Engineer: The target is an Actinomycetota ribonuclease P protein component: MIGRIPRRVGFAPFRASRVVRESSLSLRLVTDPAAGGVRVAFSTPKRIGSAVERNRTRRRLRELMRARAERLPHGWYLLQADVGSVDNDWGQLGTTLDRALERALRVSAKPVDATIHETASPV

The starting design is an antibody Fv: VH: EVQLVESGPGLVQPSQSLSITCTVSGFSLSSYSIHWVRQSPGKGLEWLGVIYANGAASYNAAFISRLSITKDNSKSQVFFKMNSLQPNDTAVYYCDREEQEYYDFDYWGQGTLVTVSA VL: DVLMTQSPLSLPVSLGDQASISCRSSQTLLASDGSDYLEWYLQKPGQSPKLLIYKASNRGYGVPDRFSGSGSGTDFTLKISRVEAEDLGVYYCFQSLFLTKTFGGGTKLEIK

Folding the sequences together gives this model.
């Protein structure tokens, strides 16, 4: 079961968060027991496709998140559909979401200053 | 030196709860995620769940209704609790450290045998 | 959940033989980053498992080059070019792409 982010909370939890970009999806995740559940906002910007395509993609992402919610920590989830997402099939979206969730959970566990080690390790 | 040591009850009665403590040394729990895996004759290796460095947890779907993983960073201890044990929960239970870059399990505890009597 | 199927269950060999172990997943392990999230572990008798291969084909620290991993998507292979006595034990494949992670059933490498 997933919940929506209350309007009074808005974007505030995400200001210090790092974005995880995974192919056709982007995710910000802030774990917080005070959220009272898995609280999700979905973003489907106009650049990814038509209104019909965006609505379909948002509905599919909502269902994919609902199927995973029991296994996820409580907190704030901002899930954005990127270019290419409207062309993904159900399996591709699901795999991409699982990868984004795994990376976001690990990123959310680290201090902000530690991101240099994740992104700048050329060797 | 990096070590993980599991400490559990050995014998558990059916329907009772299992509590295992993983005590770590040589690294900080605030910097590493800890996974739990069990090994039984009937099912081999099974991944049970993870507690991340920031204290959030995620669980195997089959165990979510009866498993809780918590920790105390200051004591260097991770706590595994599983309710409603049955004889097929008899296994060796491991705690494992997740490597920070590639996320493989780079150090395993030696394991603790938990037997659920019939 | 992703089903991980290993074959054979038991692989008797002579020392110096080449050995080959198969792992098949019920869903693709190839992620959008181009990596397969498949690992191989060896459990020697009386010991905890140890990493051999990560991301399908990369040897872990200190793993001899006689071990090689290959494959992509749903079909993966671990090869040992010349089996030594220290290689005996049970080999497990493991997928880490999905939220619930799963092991294969294991392959026991043993002397004929």

How does it sit?

Analyst: Structures and binding outcomes here are all computed, not measured, and numbering is sequential along each chain. The Fv lies mainly against target helices. Heavy-chain E98 forms a salt bridge with target R106, and light-chain K101 with target E102. Light-chain S32 hydrogen-bonds to target E22, while heavy-chain CDR-H2 reaches target T31, R71, P73, L105 and A109.

Engineer: What does the first step, heavy-chain Y52D+E98R, do?

Analyst: Predicted affinity falls sharply, and no reliable pose emerges. Y52 in CDR-H2 rested against target L105 and A109, and E98 in CDR-H3 paired with target R106. Burying an acid and confronting arginine with arginine could each hurt.

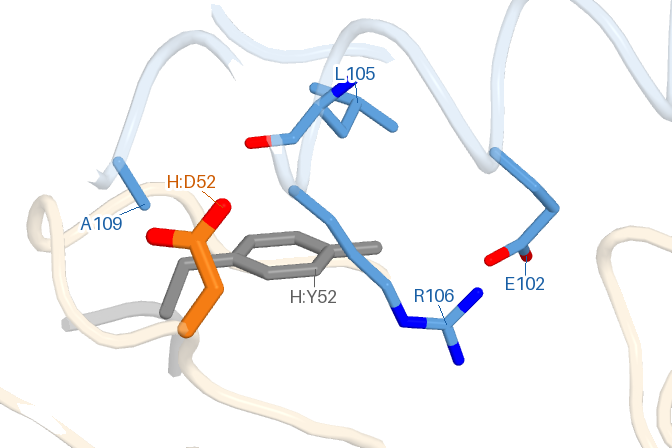
Heavy-chain Y52D on the earlier pose near target E102, L105, R106 and A109, with the old side chain gray, the new orange and target residues blue. The close-ups each come from a single predicted structure, whose polar contacts are dashed; the description keeps to bonds found in a majority of the models.

Engineer: And heavy-chain E98Q?

Analyst: It scores below the starting design. Glutamine keeps the size but drops the charge, losing the bridge to target R106 and only grazing target E102.

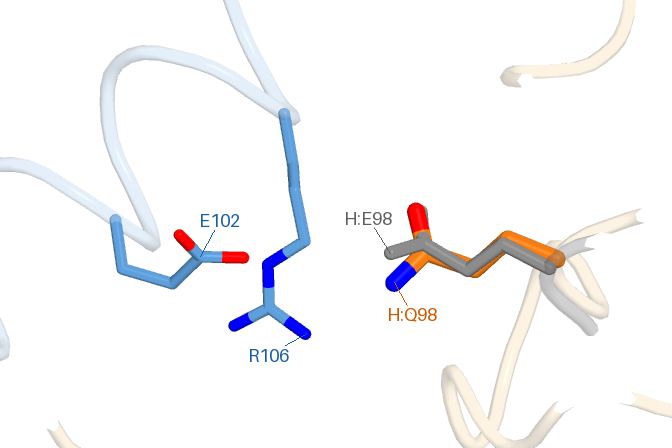
Heavy-chain E98Q with target E102 and R106.

Engineer: What about light-chain F98Q?

Analyst: Predicted affinity rises, making this the working design. In CDR-L3, phenylalanine only brushed target T95, D98 and E102, and glutamine still brushes the latter two. Neighboring light-chain L99 trades target R71 for E102. A polar side chain may suit this acidic edge better than a mostly unused ring.

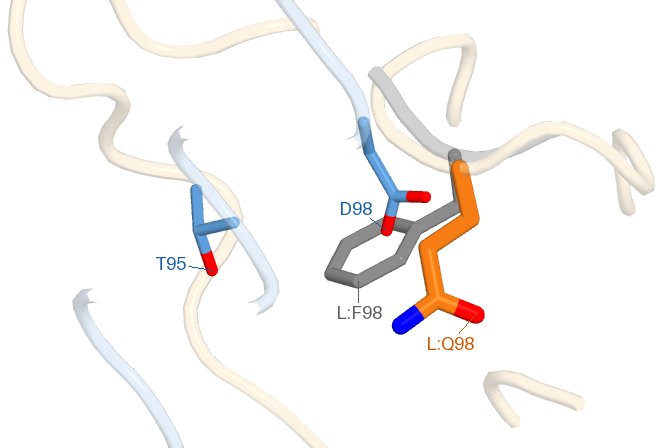
Light-chain F98Q with target T95 and D98.

Engineer: How does heavy-chain N54A fare?

Analyst: It is predicted to be neutral and is not kept. This CDR-H2 position loses a hydrogen bond to target T31 and contact with A109. The pose shifts, and heavy-chain Y52 gains a hydrogen bond to target E102, perhaps compensating.

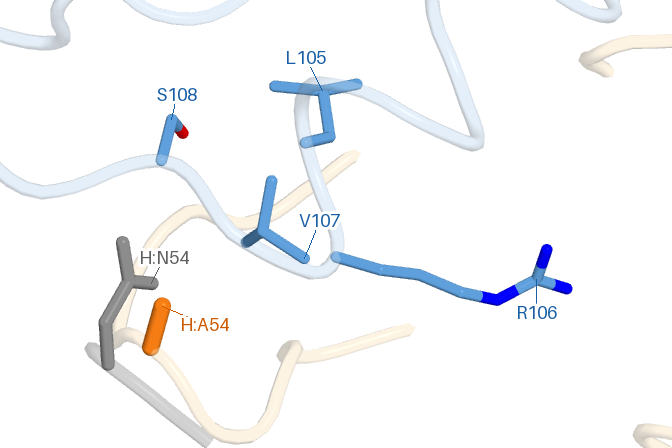
Heavy-chain N54A with target L105, R106, V107 and S108, the old binder laid onto the new pose.

Engineer: Next is heavy-chain Y52P+S58A.

Analyst: Computed binding goes down steeply, leaving the pose uncertain. The tyrosine lay against target L105 and R106, and the serine hydrogen-bonded to the backbone of target R71. Proline may distort CDR-H2 and alanine has no hydroxyl, but their effects cannot be separated.

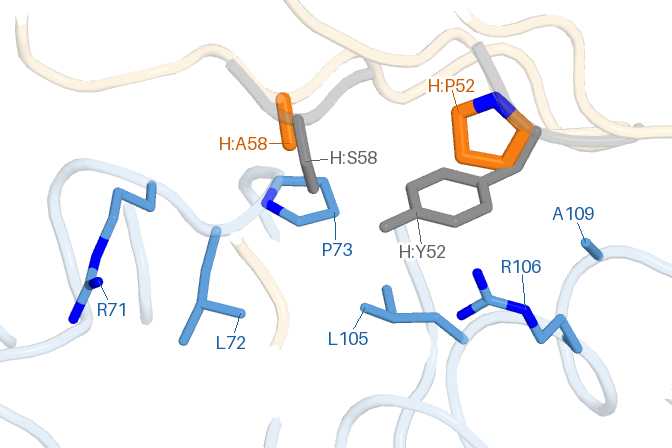
Heavy-chain Y52P+S58A on the earlier pose near target R71, L72, P73, L105, R106 and A109.

Engineer: What happens with heavy-chain A53S+E98D?

Analyst: It scores far below the working design. S53 in CDR-H2 adds a hydrogen bond to the backbone of target A109. D98 still bridges to target R106, but no longer nestles against it, and sits near negatively charged target E102. Poorer reach and repulsion are plausible causes, though the serine could contribute.

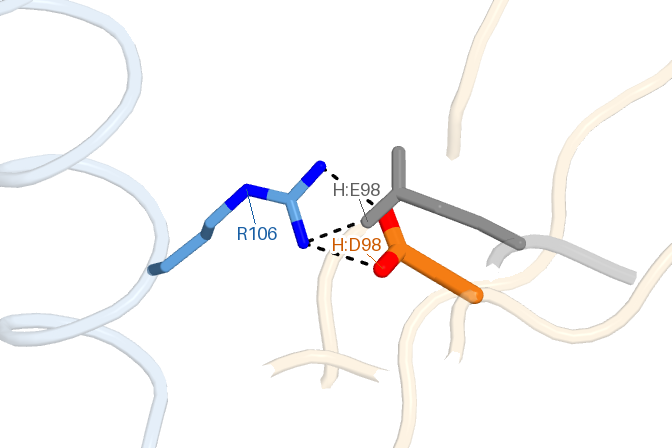
Heavy-chain E98D with target R106.

Engineer: And light-chain S32F?

Analyst: Predicted affinity decreases greatly. This CDR-L1 position gives up its hydrogen bond to target E22 and leans on target S23, Q92 and T96 instead. A bulky ring among polar residues apparently cannot replace the small donor.

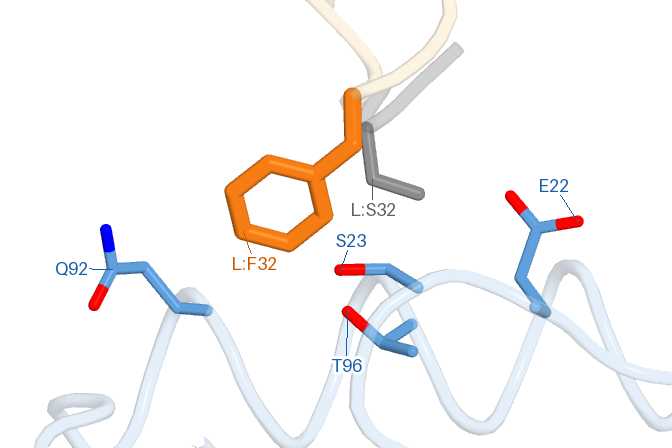
Light-chain S32F with target E22, S23, Q92 and T96.

Engineer: What does heavy-chain E98M do?

Analyst: It is predicted to be strongly deleterious, with no dependable pose. Methionine has the length to reach target R106 but cannot form a salt bridge, suggesting that shape alone is insufficient.

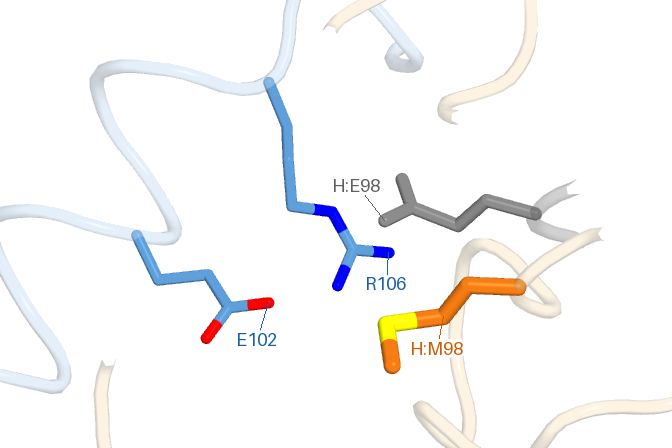
Heavy-chain E98M with target E102 and R106.

Engineer: What about heavy-chain E98Q, now with light-chain F98Q present?

Analyst: Computed binding goes down, this time by a large margin. Glutamine only skims target E102 and R106, and light-chain L99 swaps target L72 for D98. The missing charge is again the likely cause.

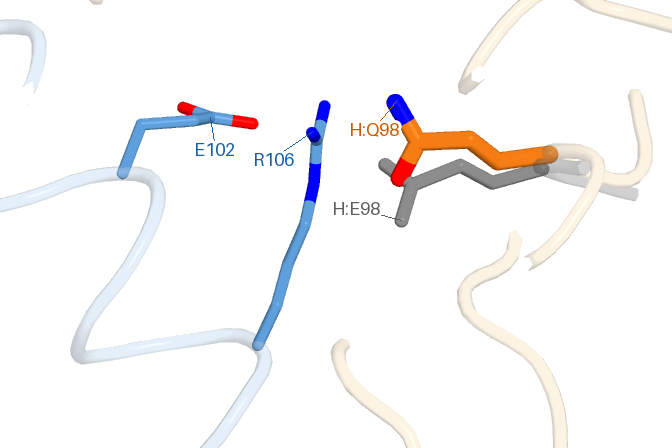
Heavy-chain E98Q with target E102 and R106.

Engineer: How does light-chain S32H+Q98F fare?

Analyst: Predicted affinity falls a long way. Histidine touches target R21 and E22 without serine's hydrogen bond, and the restored phenylalanine meets target T95. The pose shifts, and light-chain A31 and Y37 lose target R99, despite new backbone hydrogen bonds elsewhere. Both mutations may contribute, given the earlier steps at these positions.

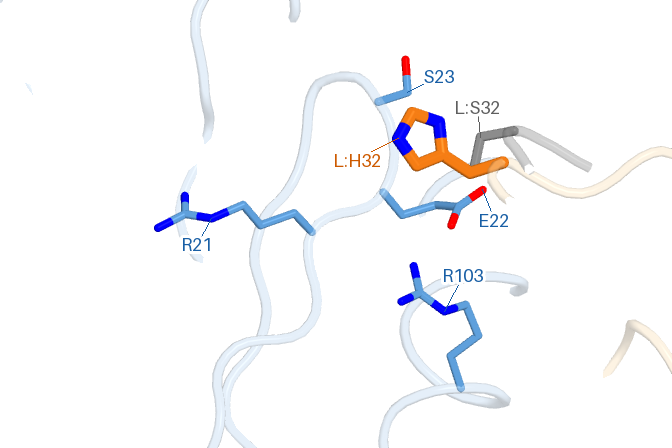
Light-chain S32H with target R21, E22, S23 and R103, the old binder laid onto the new pose.

Engineer: And heavy-chain A56S?

Analyst: It scores below the working design. Either residue at this CDR-H2 position rests against target T31 and P73, so the contacts do not explain it. Possibly the hydroxyl sheds water without gaining a partner.

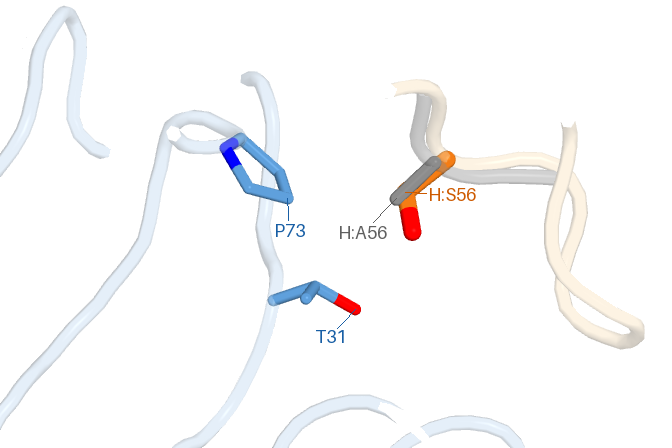
Heavy-chain A56S with target T31 and P73.

Engineer: What happens with heavy-chain H35D+Y59K?

Analyst: Predicted affinity increases, and both mutations join the working design. H35 in CDR-H1 grazed target R106, whereas aspartate makes no lasting target contact. Position 59 in CDR-H2 only brushes target R71 either way. The contacts offer no explanation, and neither mutation can be credited alone.

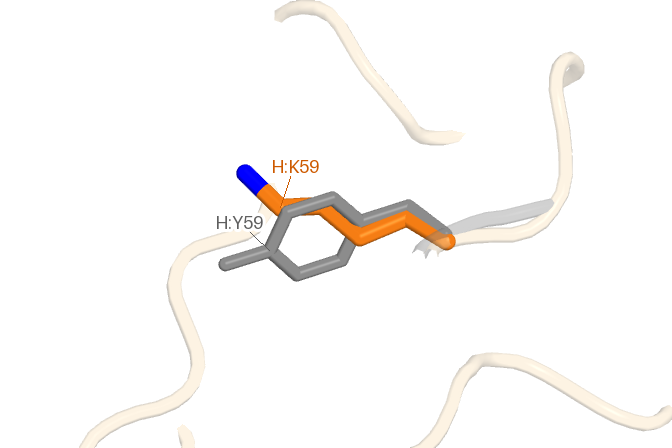
Heavy-chain Y59K, the old binder laid onto the new pose, with no target residue close enough to draw.

Engineer: Next is heavy-chain G55F plus light-chain K101I.

Analyst: The pair is predicted to be highly deleterious, and no trustworthy pose results. Isoleucine removes the CDR-L3 salt bridge to target E102. The glycine had no stable target contact, but may allow a turn in CDR-H2 that phenylalanine resists. Either could be responsible.

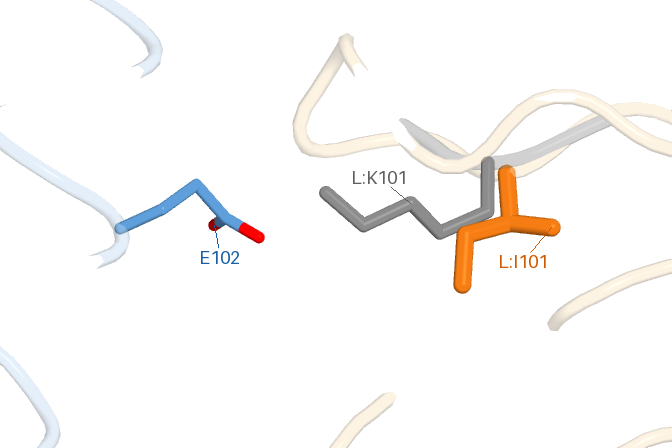
Light-chain K101I on the earlier pose near target E102.

Engineer: What about heavy-chain Y103D?

Analyst: Computed binding goes down. The CDR-H3 tyrosine lay against target R106. Aspartate keeps that contact and forms salt bridges with target R99 and R106, but approaches target E102, and the pose shifts. Repulsion and the lost ring may outweigh the new bridges.

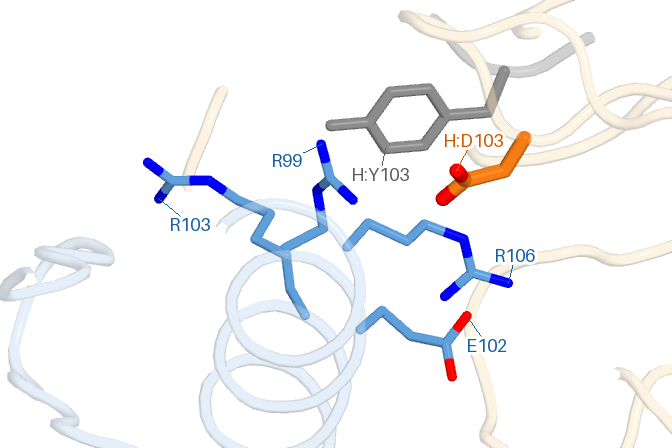
Heavy-chain Y103D with target R99, E102, R103 and R106.

Engineer: Which design comes out best?

Analyst: The one carrying light-chain F98Q and heavy-chain H35D+Y59K, which scores far above the start, with a confidently predicted interface: VH: EVQLVESGPGLVQPSQSLSITCTVSGFSLSSYSIDWVRQSPGKGLEWLGVIYANGAASKNAAFISRLSITKDNSKSQVFFKMNSLQPNDTAVYYCDREEQEYYDFDYWGQGTLVTVSA VL: DVLMTQSPLSLPVSLGDQASISCRSSQTLLASDGSDYLEWYLQKPGQSPKLLIYKASNRGYGVPDRFSGSGSGTDFTLKISRVEAEDLGVYYCFQSLQLTKTFGGGTKLEIK

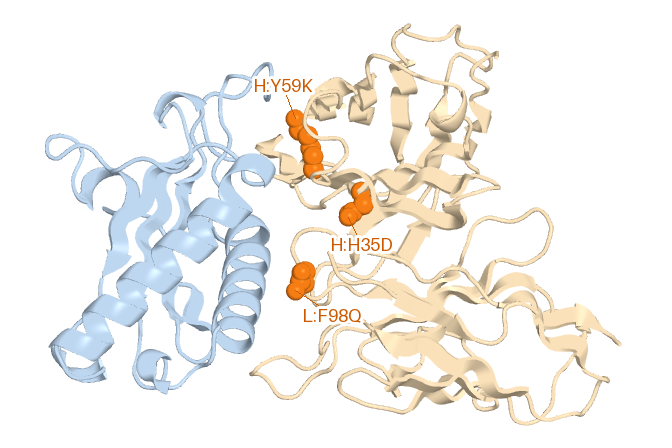
The final complex, with the target pale blue, the binder pale orange and side chains that differ from the start as orange spheres.

Engineer: So what does this target want from a binder?

Analyst: The predictions favor matching the mixed charges of the helix bearing target R99, E102 and R106. The clearest preference is glutamate at heavy-chain 98, facing target R106, with aromatic heavy-chain Y103 alongside. They also favor a small hydrogen-bond donor at light-chain 32 for target E22, alanine at heavy-chain 56 against target T31 and P73, and glutamine over phenylalanine at light-chain 98.

Light-chain L97 and L99 supply nonpolar contact with the helices, though they are never varied. Heavy-chain Y52 and S58 and light-chain K101 look worth keeping, and heavy-chain D35 and K59 are favored together, but all of these change only in pairs. Heavy-chain N54 appears replaceable.

The predictions argue against neutralizing heavy-chain E98, putting rings at light-chain 32, or bringing aspartate close to target E102, even when it also reaches an arginine.